The binder in this story covers a patch of an IS200/IS605 family transposase made of a stretch of β-sheet, its neighboring loops and a helix alongside. The surface mixes aromatic and aliphatic side chains with histidines and charged groups.

Target sequence (possibly one domain of the protein): MGDNPQTWTRLRSTRHVKYWCAYHFVWVPKYRRDVLINGVREYAREVLSQILKELGCEPLALEVMPDHVHVFTICPPRHSPSYVARYLKGKSARKILQKFPELRARVKSGKLWSRSYFVATVGNVTADVVRKYVEEQWKHEED

Starting binder: DEMDREAIKVIEEVLETFDFSEEEREHFERVIRALRAGDKREAVKAIYDLTRFIIFYLADHGDELSEENQQLLLKLSTILLFVKRRLIKALQQ

Folding the sequences together gives this model.
């Protein structure tokens, strides 16, 4: 029914239901360095948004803080969460280090991001809050 | 509002589930106080602080946590993200 957490993956077609998966990704810079500041922070936000569009994802929230990143996004079901996370982190690290080569001296291993990331699926954990935003977002876009 | 009530409910569940020090618990209680007071600017600051604590707690201890407890912390971080976005939007009006 409409209160089932799985309704969050409902697509916009009224005749055909397609599934989209919603994920909240969180990760940090290597060694928790405050490297995402000023121009780097702004560029990281831009790059991550562009990469999400390349994947066919629809970001609902994207927050870049000096020492961590949040991405809440709708993704096509063909992309596993691990694939999305690794693609986001890998490509963004390359682009950021290319634009700001001075960061290479500050990153000991040449890696911008910590190896790990955390992901929550929307389906069973945050139903009431996130469901309202996702459904309202899709309703407005149909109009 | 409904999002604020859900956030407080989940904060209390986390505090009952995890054995935090008094200093660590203050991050959570600051959010509750700000939301109950309707103090939007303080709530945004407190949520940023708590979110940062949760993320670094997961980075430090995530390998030691059960999947259930890890997901509880991630659930809270997700709710806090949307509460913060609503509050920031309200402050810009």
């Amino acid at each position: 029914m409409g209160d089932n957490p799985q309704t969050w993956t409902r697509l916009r077609s009224t005749r055909h239901v397609k599934y989209w998966c919603a994920y909240h990704f969180v990760w940090v810079p290597k060694y928790r360095r405050d490297v995402l500041i000023n121009g780097v922070r702004e560029y990281a936000r831009e790059v991550l948004s562009q990469i999400l569009k390349e994947l066919g994802c629809e970001p609902l929230a994207l927050e870049v803080m000096p020492d961590h990143v949040h991405v809440f996004t709708i993704c096509p079901p063909r992309h596993s969460p691990s694939y999305v996370a690794r693609y986001l982190k890998g490509k963004s690290a390359r682009k950021i280090l290319q634009k700001f080569p001075e960061l290479r001296a500050r990153v000991k291993s040449g890696k911008l991001w910590s190896r790990s990331y955390f992901v929550a699926t929307v389906g069973n954990v945050t139903a009431d809050v996130v469901r309202k935003y996702v459904e309202e977002q899709w309703k407005h876009e149909e109009d | 509002d409904e999002m604020d009530r859900e956030a407080i409910k989940v904060i209390e569940e986390v505090l009952e589930t995890f054995d935090f020090s008094e200093e660590e618990r203050e991050h959570f209680e600051r959010v509750i106080r700000a939301l109950r007071a309707g103090d939007k600017r303080e709530a945004v600051k407190a949520i940023y602080d708590l979110t940062r604590f949760i993320i670094f707690y997961l980075a430090d201890h995530g390998d030691e946590l059960s999947e259930e407890n890890q997901q509880l912390l991630l659930k809270l971080s997700t709710i806090l993200l949307f509460v913060k976005r609503r509050l920031i939007k309200a402050l810009q009006q």

Nothing here has been made or measured in a lab, so the structures and the binding outcomes are all predictions.

The binder's third and fourth helices lie against the sheet and loops, while its first and fourth reach the target's helix. Each mutant is compared with the baseline, the best design so far. Substitutions are always in the binder, and the residues they touch belong to the target.

What do K75→D and K89→M do together? Both lysines sit in helix 4, where K75 grazes the target's V125 and T126 and K89 has no lasting contact.

Result: Computed binding goes up, and this mutant becomes the baseline. D75 settles against V125 and T126, M89 brushes Y133 and Q137, and the binder's I79 now meets T126. Closer packing may be the reason, though neither substitution can be credited alone.

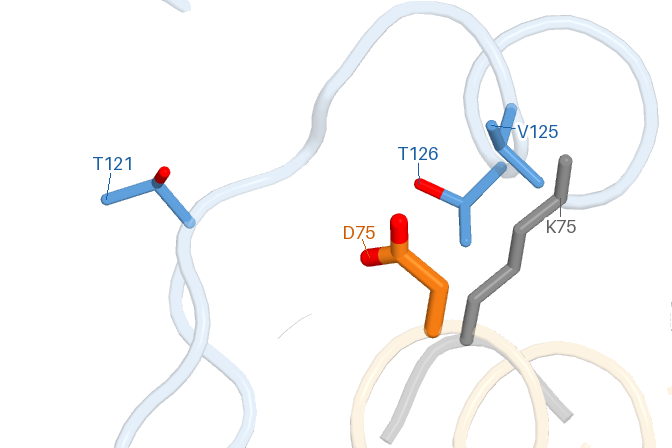
K75→D beside the target's T121, V125 and T126, with the old side chain gray, the new one orange and the target's residues blue. The close-ups each come from a single predicted structure, whose polar contacts are dashed; the description keeps to bonds found in a majority of the models.

How about E2→Q with E6→D in helix 1? E2 forms a salt bridge with the target's K132, and E6 rests on V129.

Result: The pair is predicted to bind more weakly. D6 still touches V129, but neutral Q2 only skims K132. The lost salt bridge is a plausible cause.

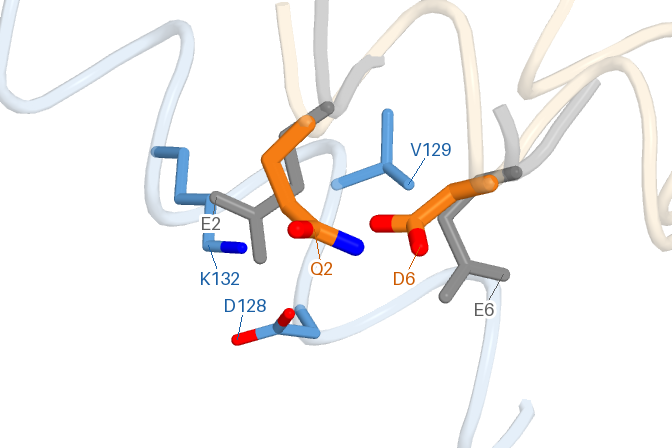
E2→Q and E6→D near the target's D128, V129 and K132.

What if E6→K reverses the charge next to the target's V129?

Result: This mutant is less likely to bind, by the model, and is dropped. It has no reliable placement on the target, so there are no contacts to explain why.

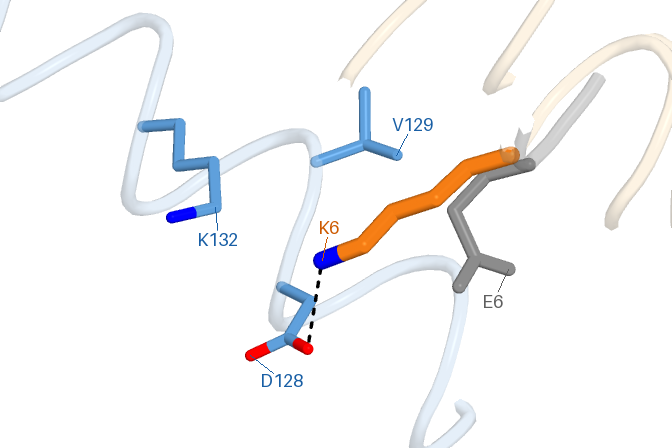
E6→K with the target's D128, V129 and K132.

What happens with L74→M? This helix 4 leucine lies on F118 and A120 of the target's sheet.

Result: The mutant is predicted to bind more tightly and becomes the baseline. M74 keeps both partners and adds H24, V26 and V119. Its longer, unbranched side chain probably spreads farther across this largely nonpolar patch.

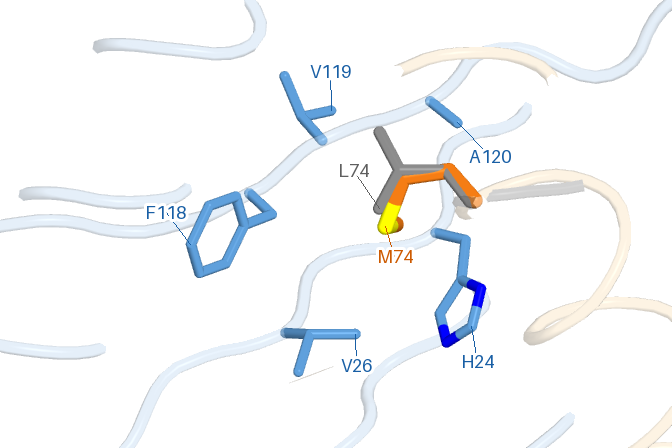
L74→M among the target's H24, V26 and F118 to A120.

What about T78→Q with R85→I, both in helix 4? T78 hydrogen-bonds to the target's H24 and touches F72 and T126. R85 lies against A61, makes a salt bridge with E63 and hydrogen-bonds to Y133.

Result: By the model, binding becomes far less likely, and no dependable pose emerges. Glutamine may be too long for the threonine's niche, and isoleucine cannot make arginine's polar bonds. Either could be responsible.

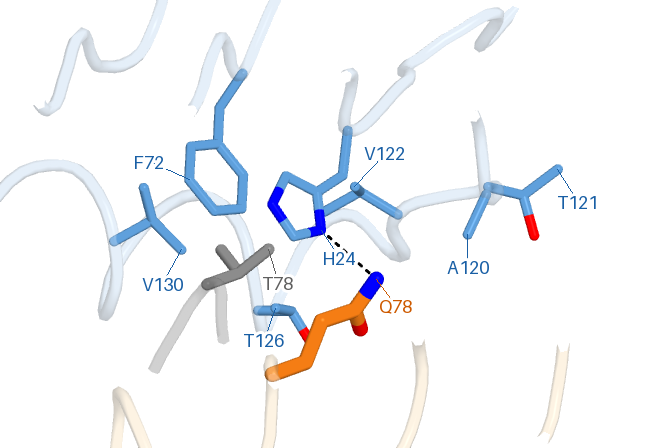
T78→Q with target residues including H24, F72 and T126.

Does R86→M make a difference? This helix 4 arginine only grazes the target's E136.

Result: Computed binding rises, so M86 joins the baseline. It packs against Y133 and E136, and the binder's M3 picks up K132. A flexible nonpolar chain on the tyrosine ring seems worth more than a loosely engaged charge.

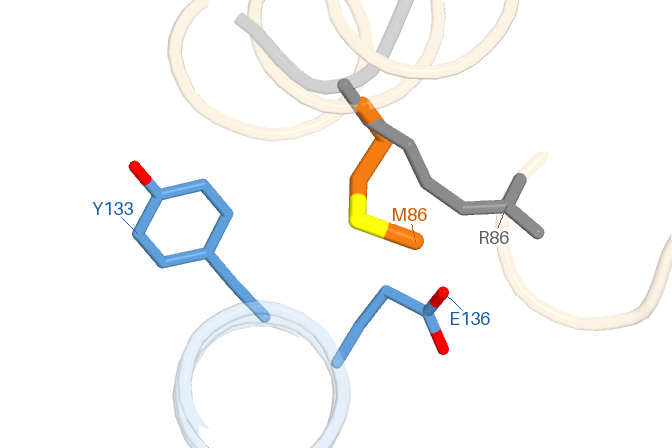
R86→M beside the target's Y133 and E136.

How does L58→Y fare? In helix 3, L58 leans on the target's F118.

Result: Predicted binding drops sharply. Y58 still meets F118, while the binder's M74 loses V119. The bulkier ring may disturb nearby packing, but the contacts don't account for so large a fall.

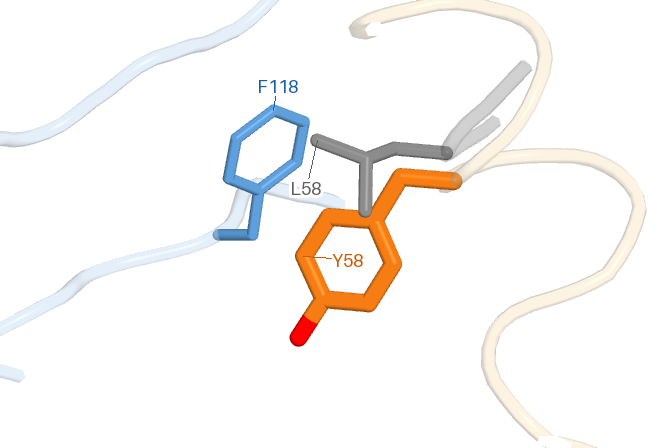
L58→Y next to the target's F118.

What comes of combining E6→K, T51→D, F56→H and V83→G? In the current baseline, E6 pairs with the target's K132 but also sits near the like-charged D128. In helix 3, T51 brushes H68 and H70, and F56 rests on R32 and D67. V83, in helix 4, has no steady partner.

Result: This mutant is predicted to bind much more tightly, and all four substitutions carry forward. K6 forms a salt bridge with D128, D51 hydrogen-bonds to H68 and H70, and H56 hydrogen-bonds to D67. G83 makes no lasting contact, and the binder's Q70 now reaches F118.

Better polar pairing is a likely explanation, though the credit can't be divided. E6→K alone lowered computed binding in an earlier baseline, so it either depends on its surroundings or is offset by the other changes.

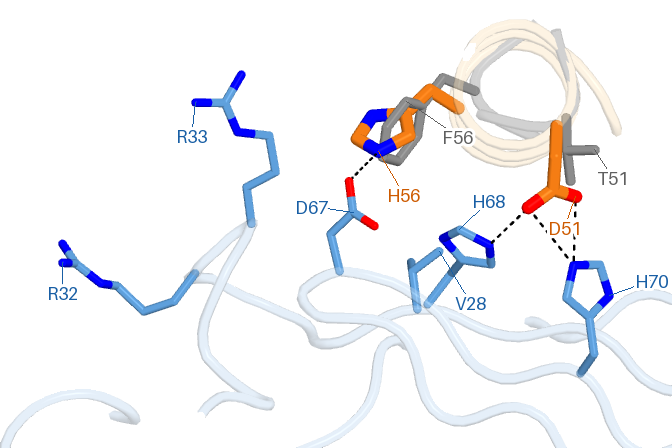
T51→D and F56→H with target residues including R32, D67, H68 and H70.

Where do F82→Y and R85→V lead? F82, in helix 4, nestles among the target's L60, A61, F72, V130 and Y133. R85 touches A61 and bonds with E63 and Y133.

Result: The mutant is far less likely to bind, with the model unable to settle on a pose. Tyrosine may bury a hydroxyl in a greasy pocket, and valine gives up the arginine's bonds. The two effects can't be separated.

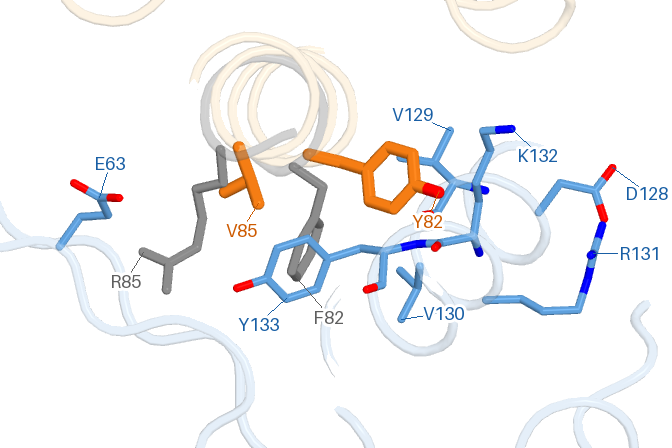
F82→Y and R85→V, overlaid on the baseline pose, with target residues including E63, V130 and Y133.

What about R52→K, M74→L, L81→F and R85→F at once? R52, in helix 3, forms salt bridges with the target's D34 and D67. M74 spans the patch from H24 to F118, L81 in helix 4 touches H24, A61, E63 and H70, and R85 links E63 and Y133.

Result: Computed binding goes down steeply. The pose shifts, and although F81 keeps the leucine's partners, K52 loses D34, L74 loses H24 and V26, and F85 holds only Y133. The binder's K6 also lets go of D128. These losses probably add up.

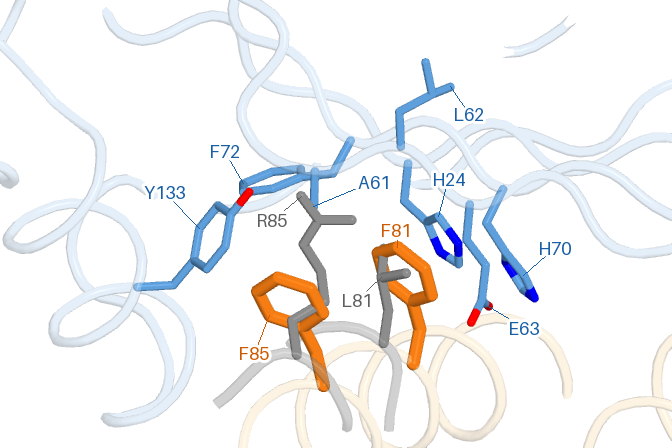
L81→F and R85→F with target residues including H24, E63, H70 and Y133.

What does M74→N do where methionine covers the target's H24, V26, F118, V119 and A120?

Result: Binding is predicted to be weaker. N74 touches only A120, and the binder's Q70 slips off F118. Asparagine is probably too short and polar to cover this patch.

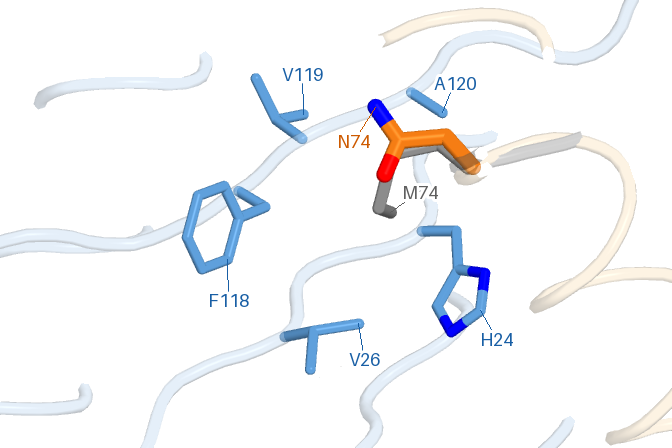
M74→N with the target's H24, V26 and F118 to A120.

How do L58→E, Q70→R, L81→I and M89→D combine? L58 and Q70 both rest on the target's F118. L81 touches H24, A61, E63 and H70, and M89 now lies along Y133, E136 and H140.

Result: The model makes this mutant less likely to bind. E58 stays on F118, but R70 and D89 make only glancing contacts, and I81 trades H24 and A61 for F72. Looser packing and new charges beside aromatic rings may both contribute.

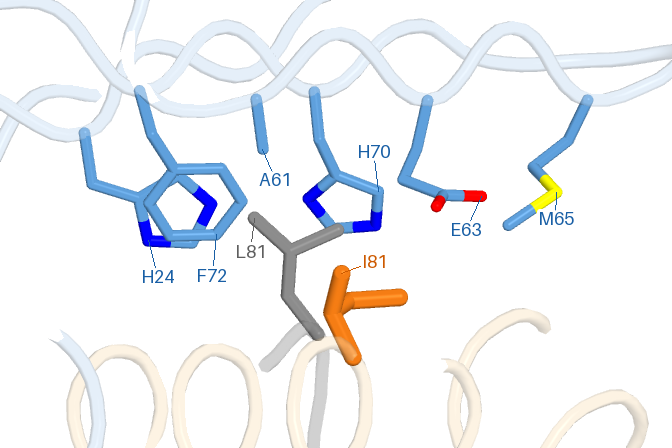
L81→I with target residues including H24, A61, H70 and F72.

What if R52→Q removes the charge facing the target's D34 and D67?

Result: Computed binding is about the same, and the baseline keeps R52. Q52 hydrogen-bonds to D67 in place of the salt bridges, which suggests that a neutral polar partner is enough here.

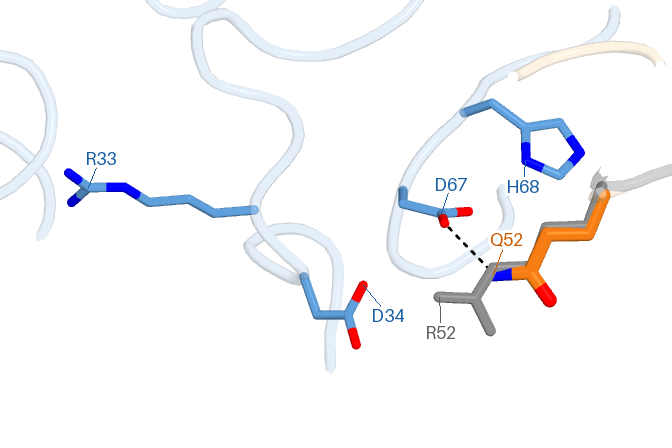
R52→Q near target residues including D34 and D67.

And S77→E? This helix 4 serine skims the target's H24, V26 and H70.

Result: Predicted binding barely moves, so S77 stays. E77 also just brushes H24 and H70, apparently finding no firm partner, while contacts elsewhere are both gained and lost.

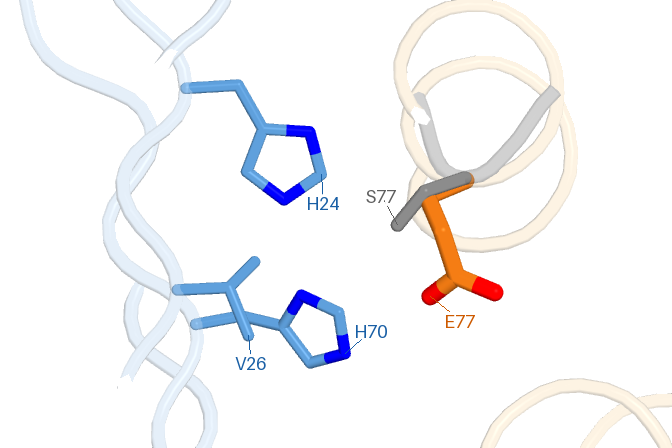
S77→E beside the target's H24, V26 and H70.

What follows from D51→M, A59→I, G62→A and M74→Q? In helix 3, D51 hydrogen-bonds to the target's H68 and H70, A59 touches V28, and G62 grazes F118. M74 covers the patch between H24 and F118.

Result: The mutant is predicted to bind much more weakly. I59 gains R32 and F118, and A62 has no steady contact. M51 packs on M65 and H70 without the hydrogen bonds, and Q74 keeps only A120. The losses at 51 and 74 are the likeliest causes, though neither is isolated.

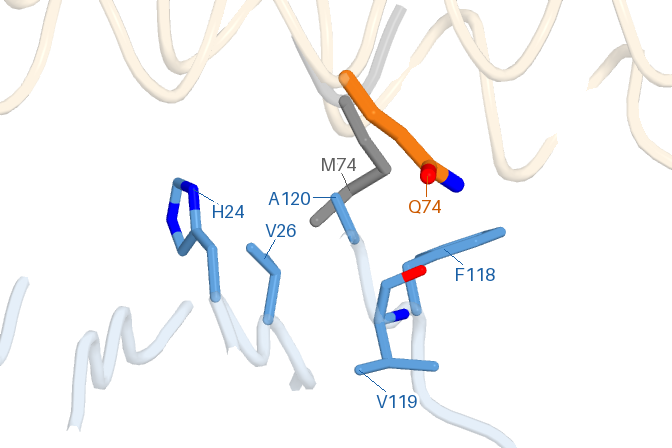
M74→Q with the target's H24, V26 and F118 to A120.

What is the effect of L81→Y, where leucine sits against the target's H24, A61, E63 and H70?

Result: Computed binding goes down, and L81 stays. Y81 exchanges H24 for F72, while the binder's D51 loses its bond to H68 and F82 loses L60. The larger ring may push its neighbors out of position.

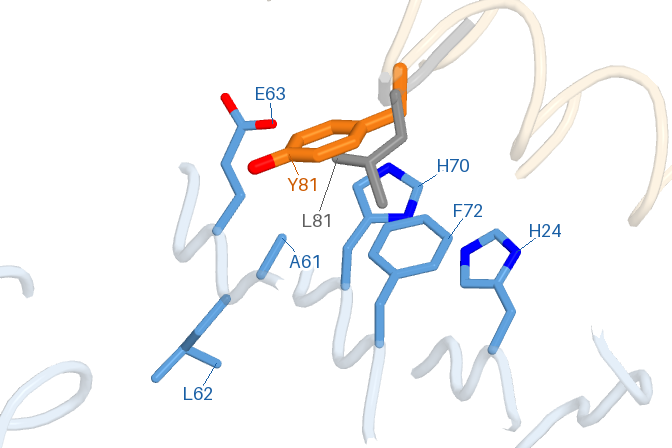
L81→Y with target residues including H24, E63, H70 and F72.

The best design overall carries E6→K, T51→D, F56→H, L74→M, K75→D, V83→G, R86→M and K89→M. It has a confidently modelled interface and is predicted to bind much more tightly than the start.

Final binder: DEMDRKAIKVIEEVLETFDFSEEEREHFERVIRALRAGDKREAVKAIYDLDRFIIHYLADHGDELSEENQQLLMDLSTILLFGKRMLIMALQQ

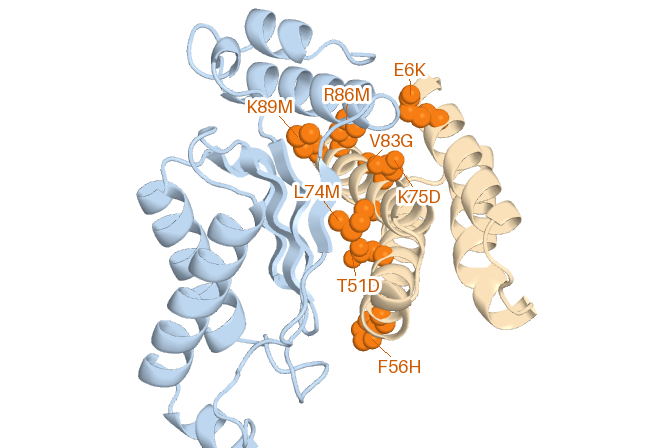
The whole final complex, with the target pale blue, the binder pale orange and the side chains that differ from the start as orange spheres.

For this target, the predictions favor a helix 4 with well-fitted nonpolar side chains. Single substitutions support methionine at binder position 74, spanning the sheet, methionine at 86, against the target's Y133, and leucine over tyrosine at 81 and at 58 in helix 3. F82 fills the pocket by the target's F72 and V130, though it is never changed alone.

Around that core, the model favors matched polar groups: the binder's T78 with the target's H24, R85 with E63 and Y133, D51 with H68 and H70, and H56 with D67. That evidence comes from combined substitutions, although every mutant lacking R85 does far worse in the model. Position 52 accepts glutamine and 77 accepts glutamate, while lysine at 6 has mixed support. The predictions argue against polar amides at 74, tyrosine at 58 or 81, and trading the bonds of D51 or R85 for nonpolar bulk.